Mutating a minibinder against a P-II family nitrogen regulator

The target is a P-II family nitrogen regulator, with this sequence: MVKIEAIIRPERVNQVVQALEDIGCKGFHFVNVTGQGQQQGVEVFTGRGATTTSRSSLPKTLLVTVVKDDQKDSVVEAIIESARSGNIGDGKIFVSSVGEVIRVRTGDRNEDAL

The starting binder has this sequence: GPGEPVSEETYYNYFSDFMKRMEQVSPSEARTFMREVREFARKVFKNEEQFDGFMGYANFNAKQRFGADAVPDDQ

Predicted complex (target, then binder):
Amino acid sequence: MVKIEAIIRPERVNQVVQALEDIGCKGFHFVNVTGQGQQQGVEVFTGRGATTTSRSSLPKTLLVTVVKDDQKDSVVEAIIESARSGNIGDGKIFVSSVGEVIRVRTGDRNEDAL
Amino acid sequence: GPGEPVSEETYYNYFSDFMKRMEQVSPSEARTFMREVREFARKVFKNEEQFDGFMGYANFNAKQRFGADAVPDDQ
């Protein structure tokens, strides 16, 4: 089982959700977050004659889902295809192993909890 | 061609403003509110991609808060 965490442009969230539903992906969570982009910033002069890049915070959406190993590639592809604009700031996807998943309501474990 | 986009800063300020305004909306007012949001977005976003992106965001968040019935039928 893997956890997929995707940081995406907030204006892409509806497309991403549609794409995930179309492939039968269930059970995902969303969090509004603020990104500090290395490629994003407003240049600010400090009055010393040096150019400083001010870090700007941009809204992003964090999507979290846990899926079976055999679903990983299709879920990642669906997120990429629906979320990308081709420009800097499209975000990132993190994939990590999950040792155990437990449904709180039933105590079901692992794939039975998905 | 596509209409002139608003600045990225202005675009995302509208996202934040939508969320703040939605916090004050009761479930019974949700459909009327979302209709007004769509009318506002049609006036502000001359660029179709920005309109679609903003309305996608707004509709998604309204559905999460109020359920699917909050989003007006497509126009």

However plausible they seem, the structures and binding effects described here are computed predictions, not measurements.

What happens when the first step changes binder tyrosine 11 to asparagine and glycine 56 to threonine? Tyr11, in helix 1, rests against target Glu11, while Gly56, in helix 3, grazes target Asn14. Predicted binding is greatly reduced, and the starting design remains the incumbent, the best so far. The variant has no reliable pose. Lost ring packing or crowding at position 56 could be responsible.

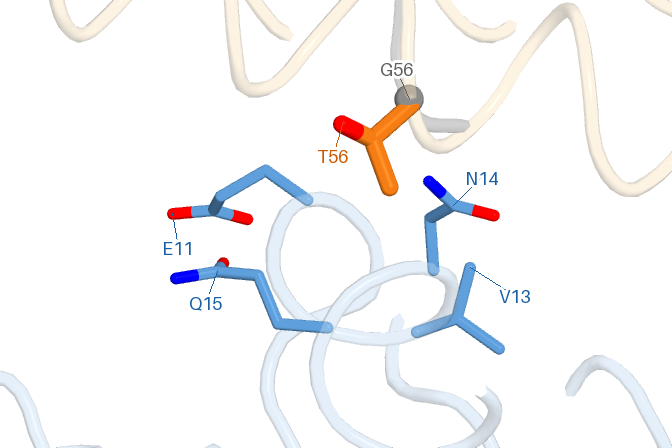
Glycine 56 to threonine is laid onto the earlier pose, with the old residue gray, the new one orange, and target Glu11, Val13, Asn14 and Gln15 blue. In every panel, a dashed line is a polar contact in that particular model; the description keeps to bonds found in a majority of the models.

How does the binder fare with glycine 56 to alanine and tyrosine 57 to asparagine? Gly56 lies just within reach of target Asn14, and Tyr57 lies against target Pro10. The pair ranks far lower and cannot be placed with confidence. Aromatic rings pack well on proline, so a short polar replacement may leave Pro10 uncovered, though the alanine could also contribute.

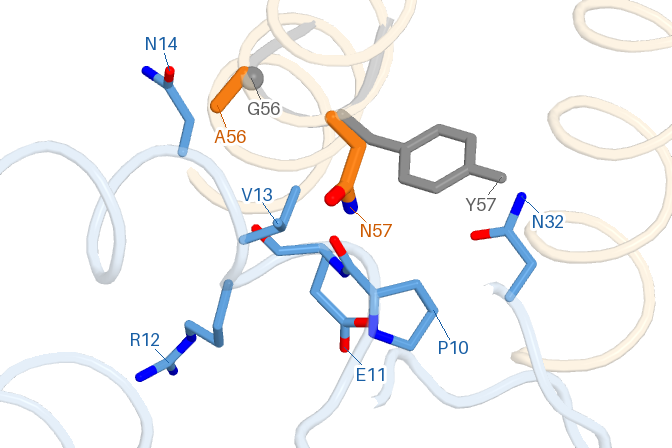
Tyrosine 57 to asparagine and glycine 56 to alanine are overlaid on the earlier pose near target Pro10, Val13, Asn14 and Asn32.

What does binder tyrosine 11 to asparagine do alone, replacing the ring that meets target Glu11? It is computed to be unfavorable, again with an uncertain pose. Asparagine probably cannot cover the glutamate's carbon chain as a ring does. The loss is smaller than in the first step, suggesting that Thr56 carries a cost of its own there.

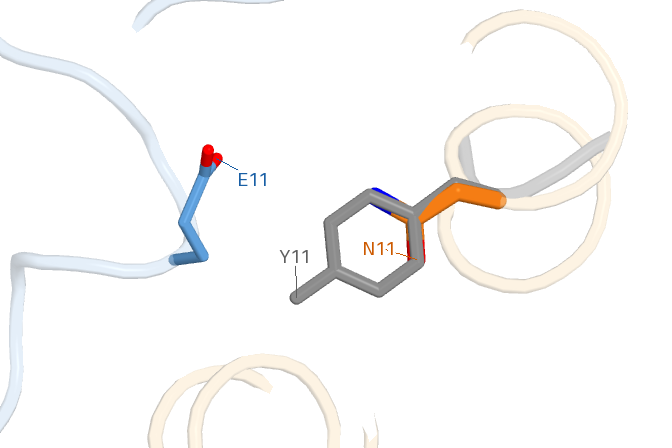
Tyrosine 11 to asparagine is shown beside target Glu11.

Does it matter if the next step changes binder lysine 43 to arginine, at a helix 2 site with no lasting target contact? Predicted binding is essentially unchanged, and the incumbent stays. Arginine finds no steady partner either and preserves the positive charge, which probably explains the indifference.

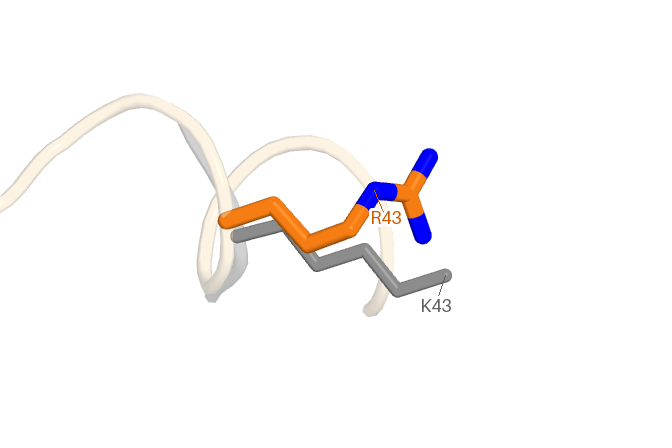
Lysine 43 to arginine is shown with no target residue near enough to draw.

What follows from changing binder tyrosine 12 to leucine and phenylalanine 15 to histidine? Both helix 1 rings press against target Pro10 and Glu11, and Tyr12 also touches target Pro59 and hydrogen bonds to Glu11. The variant is predicted to bind far worse, and no dependable pose emerges. Leucine has no side-chain hydrogen bond to offer, and histidine is smaller and more polar than phenylalanine, so either may undermine this patch.

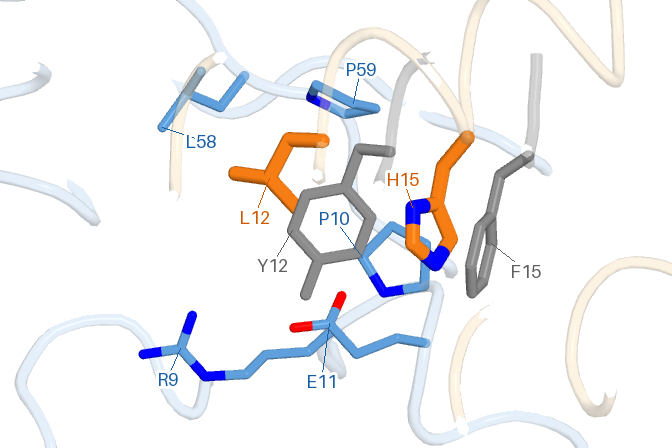
Tyrosine 12 to leucine and phenylalanine 15 to histidine appear with target Arg9, Pro10, Glu11, Leu58 and Pro59.

How does helix 3 respond to glycine 53 to alanine together with phenylalanine 60 to tyrosine? Binder Gly53 brushes target Glu11, and Phe60 sits on target Val13, Val17 and Phe30. Predicted binding falls sharply, leaving the pose unresolved. The added methyl may lack room, or the added hydroxyl may suit the nonpolar patch poorly; this step cannot separate them.

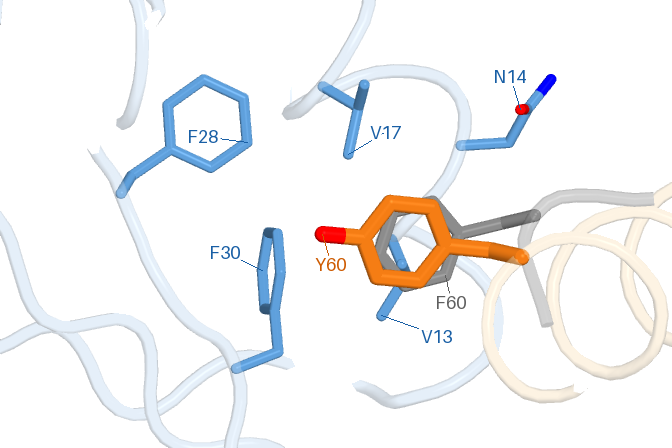
Phenylalanine 60 to tyrosine is shown among target Val13, Asn14, Val17, Phe28 and Phe30.

What is the effect of binder phenylalanine 15 to isoleucine with tyrosine 57 to tryptophan? Both original rings contact target Pro10, and Phe15 also meets target Glu11. The design ranks lower. Ile15 touches target Pro10 and Pro59 but leaves Glu11, while Trp57 covers Pro10 and Val13. Binder Glu8 gains a salt bridge to target Arg9 and binder Met19 reaches target Asn32, but binder Tyr12 comes off Pro10. The disturbed fit around Pro10 and Glu11 seems to outweigh the additions.

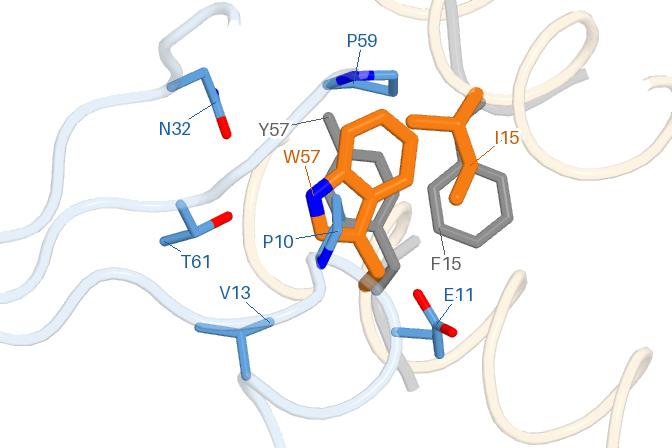
Tyrosine 57 to tryptophan and phenylalanine 15 to isoleucine appear with target Pro10, Glu11, Val13, Asn32 and Pro59.

Where does the binder rank with glutamate 8 to glutamine and tyrosine 57 to isoleucine? Glu8, in helix 1, only skims target Arg9, Gln40 and Leu58, whereas Tyr57 leans on target Pro10. It ranks far lower, without a trustworthy pose. Removing a negative charge near Arg9 may hurt, and branched isoleucine may be a poor substitute for a flat ring.

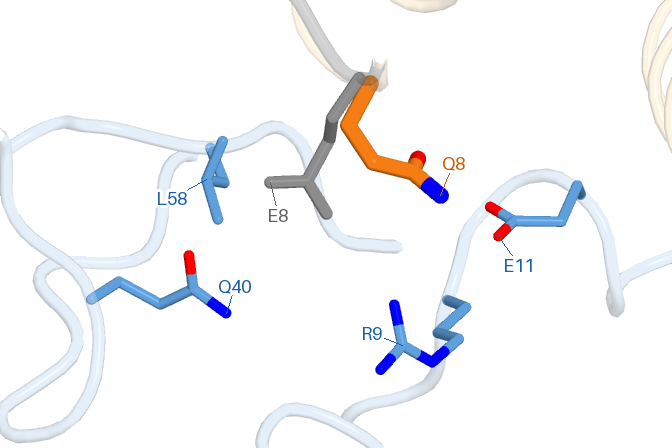
Glutamate 8 to glutamine is laid onto the earlier pose beside target Arg9, Glu11, Gln40 and Leu58.

What comes of binder serine 16 to glutamate with tyrosine 57 to phenylalanine? Ser16, in helix 1, has no steady target partner, and Tyr57 contacts target Pro10. Predicted binding is improved, and both mutations pass into the new incumbent. Phe57 keeps Pro10 and adds target Asn32, binder Gln64 now meets target Phe30, and Glu16 makes no lasting contact. Shedding the hydroxyl may let the ring settle closer to the target's strand, although this step does not isolate that effect.

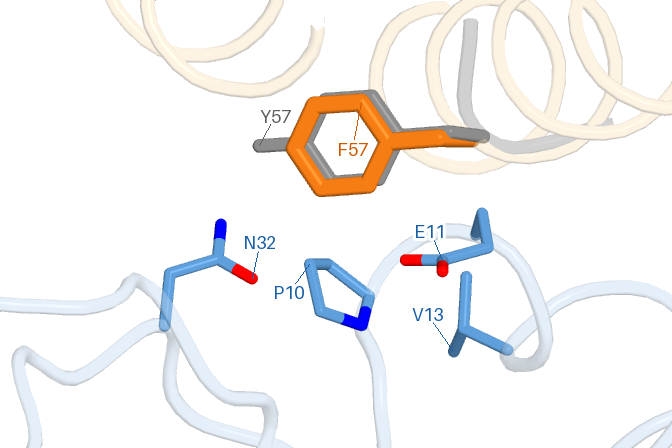
Tyrosine 57 to phenylalanine is shown with target Pro10, Glu11, Val13 and Asn32.

How does this incumbent respond to tyrosine 12 to glutamine? Here binder Tyr12 hydrogen bonds to target Arg9 and Glu11 and nestles against Pro10, Glu11 and Pro59. The mutation is computed to be strongly unfavorable. Gln12 retains only the Pro59 contact, and binder Glu8 ends up near the like charge of target Glu11. A flexible amide apparently cannot replace a ring that both supplies packing and positions a polar group.

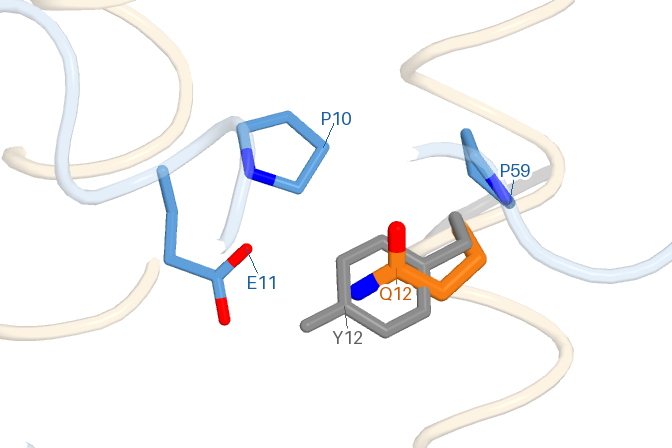
Tyrosine 12 to glutamine appears with target Pro10, Glu11 and Pro59, with the old binder laid onto the new pose.

What if the next step changes binder methionine 19 to tryptophan, where helix 1 lightly touches target Asn32? The variant ranks about the same and is not kept. Trp19 lies on target Asn32 and Thr34, and binder Glu16, Phe60 and Asn61 gain contacts with target Pro59, Phe28 and Phe30, respectively. These extra contacts do not explain the flat result.

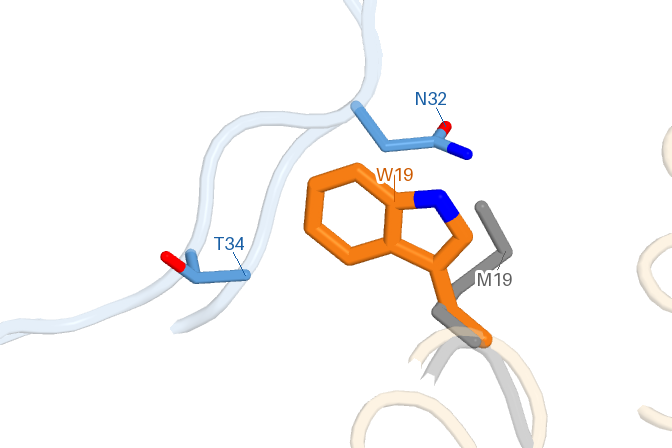
Methionine 19 to tryptophan appears with target Asn32 and Thr34, with the old binder laid onto the new pose.

What results from binder proline 27 to alanine with phenylalanine 57 to tyrosine? Pro27, in helix 2, has no regular target contact, while Phe57 touches target Pro10 and Asn32. Predicted binding is reduced. Ala27 finds no partner, Tyr57 keeps only Pro10, and binder Tyr12 loses its hydrogen bond to target Arg9. The restored hydroxyl is the likelier cause, though replacing a proline could affect the fold.

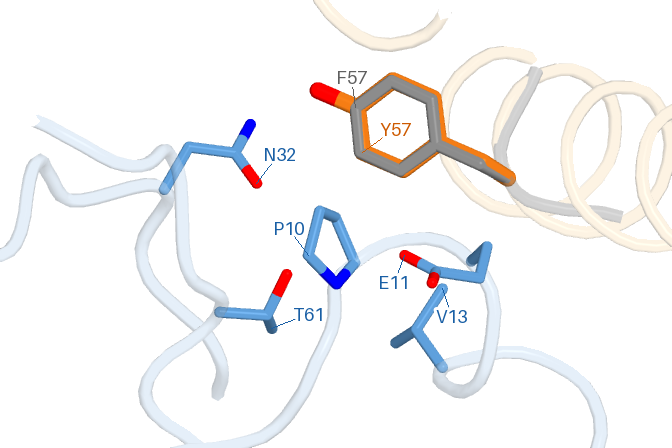
Phenylalanine 57 to tyrosine is shown with target Pro10, Glu11, Val13, Asn32 and Thr61.

How do binder tyrosine 11 to phenylalanine and tyrosine 12 to glutamate fare together? Both tyrosines touch target Glu11, and Tyr12 also meets Pro10 and Pro59 and hydrogen bonds to Arg9 and Glu11. The pair is predicted to bind much worse and has no convincing pose. Glu12 removes a ring and would put a negative charge beside target Glu11, a plausible cause, but Phe11 is not tested alone.

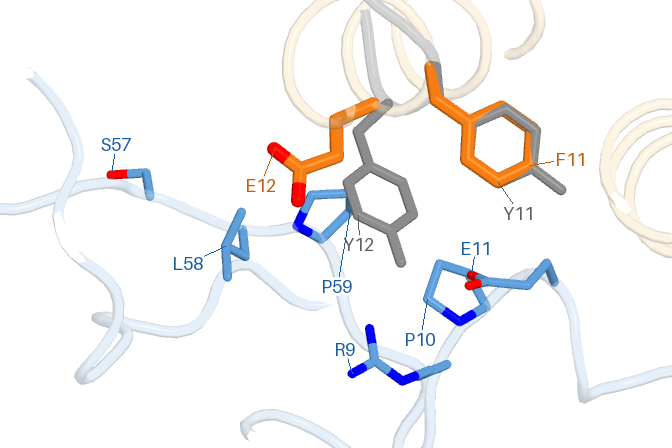
Tyrosine 12 to glutamate and tyrosine 11 to phenylalanine are overlaid on the earlier pose near target Arg9, Pro10, Glu11 and Pro59.

What does serine 7 to proline do in a binder loop with no persistent target contact? It is computed to be roughly neutral, so the incumbent stands. Pro7 makes no steady contact either, and the loop seems to accept the stiffer residue without benefiting.

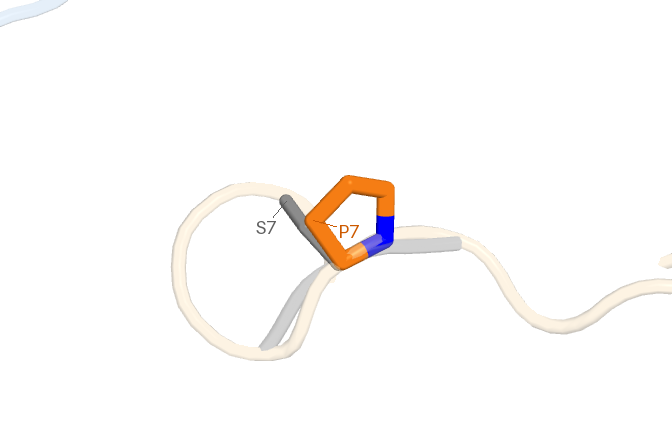
Serine 7 to proline is shown with the old binder laid onto the new pose and no target residue close enough to draw.

Does the ranking move with binder glutamine 64 to methionine, where helix 3 rests on target Phe30? Predicted binding is about unchanged, and Gln64 stays. Met64 also lies against Phe30, and binder Glu9 picks up a contact with target Arg55. Either long, unbranched side chain appears able to cover the ring.

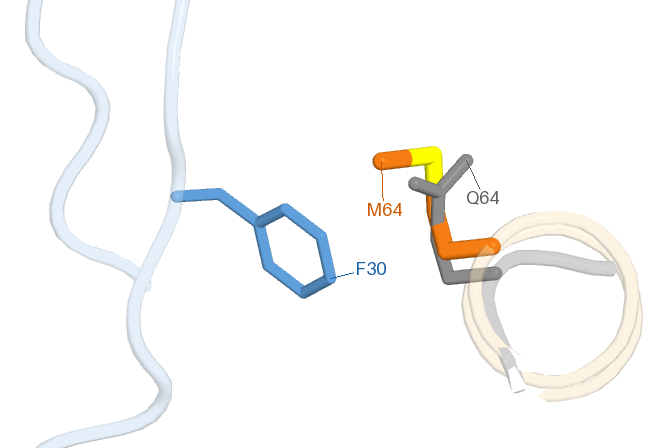
Glutamine 64 to methionine is shown beside target Phe30.

What happens with binder glycine 53 to histidine, at a spot that just reaches target Glu11? The design ranks far below the incumbent, and its placement is uncertain. Helix 3 probably passes too close to the target here to admit a ring, a reading that also fits the earlier pair containing Ala53.

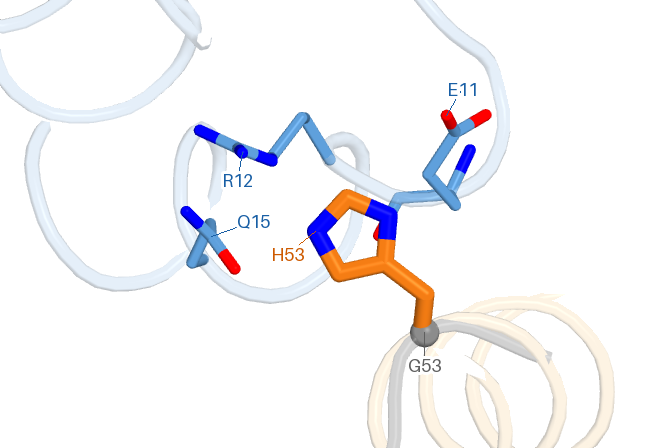
Glycine 53 to histidine is laid onto the earlier pose near target Glu11, Arg12 and Gln15.

How does binder threonine 10 to valine combine with phenylalanine 57 to tyrosine? Thr10, in helix 1, lacks a steady target contact, and Phe57 meets target Pro10 and Asn32. The combination is predicted to bind worse. Val10 gains no partner, and Tyr57 again holds Pro10 without Asn32. The same decline with a different companion mutation strengthens the inference that the hydroxyl is unwelcome here.

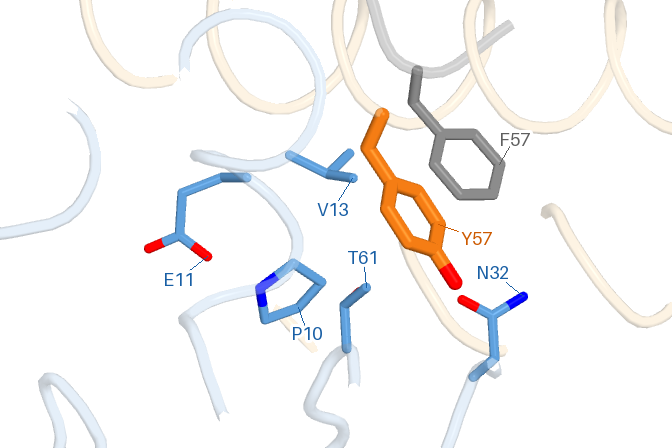
Phenylalanine 57 to tyrosine appears among target Pro10, Glu11, Val13, Asn32 and Thr61.

What is the effect of binder phenylalanine 60 to alanine, given that the ring contacts target Val13, Val17 and Phe30? The variant ranks higher and becomes the incumbent. Ala60 touches only Phe30, and binder Gln64 gains a hydrogen bond to that residue's backbone. Binder Tyr12 and Asn61 lose hydrogen bonds to target Arg9 and Asn32, respectively, and binder Glu49 loses its salt bridge to target Arg12. The smaller side chain may let helix 3 sit closer to the target's strand, with a fit that outweighs those losses.

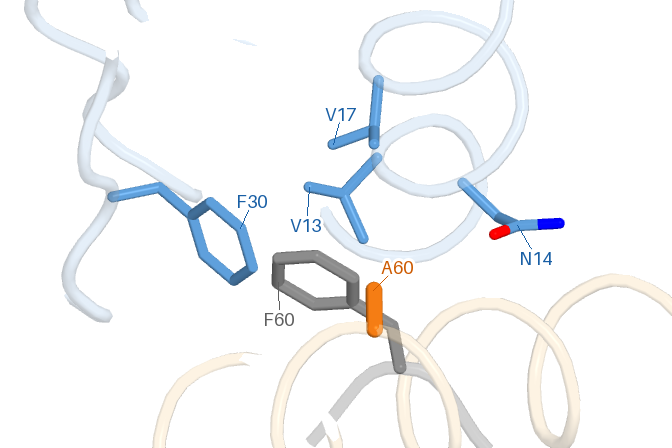
Phenylalanine 60 to alanine is shown with target Val13, Asn14, Val17 and Phe30.

The best design overall carries serine 16 to glutamate, tyrosine 57 to phenylalanine and phenylalanine 60 to alanine. It ranks far above the start, and its interface is predicted with confidence.

Its sequence is: GPGEPVSEETYYNYFEDFMKRMEQVSPSEARTFMREVREFARKVFKNEEQFDGFMGFANANAKQRFGADAVPDDQ

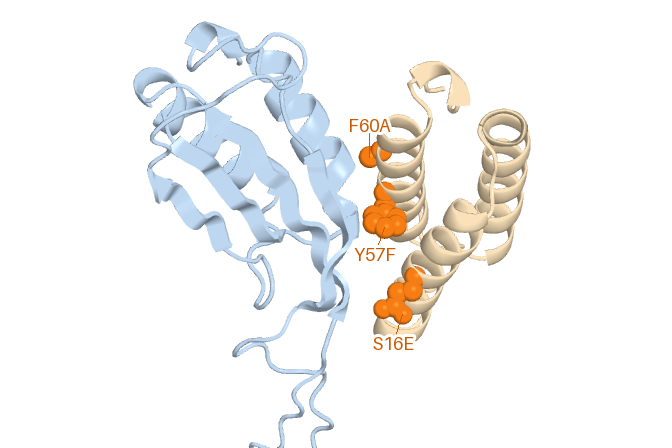
The whole final complex shows the target in pale blue and the binder in pale orange, with side chains that differ from the start as orange spheres.

Against this target, the predictions favor aromatic rings gathered around target Pro10 and Glu11. On binder helix 1, Tyr11 covers Glu11, Phe15 touches both, and Tyr12 touches both while reaching target Pro59 and hydrogen bonding to Glu11. Single mutations support keeping the tyrosines, especially Tyr12, whereas the case for Phe15 rests on paired changes. Binder Met19 adds a contact with target Asn32, where tryptophan brings no predicted gain.

On helix 3, the predictions favor phenylalanine at position 57 against target Pro10 and Val13, a small alanine at 60 against target Phe30, and a long side chain at 64, where glutamine meets target His29 and Phe30 and bonds to the Phe30 backbone. They argue against polar replacements for the helix 1 rings, a hydroxyl or a nonaromatic residue at 57, and added bulk at binder Gly53 and probably Gly56, though much of that evidence comes from pairs. The mutations at binder positions 7 and 43 make little computed difference, and Glu16 is carried along with no demonstrated benefit of its own.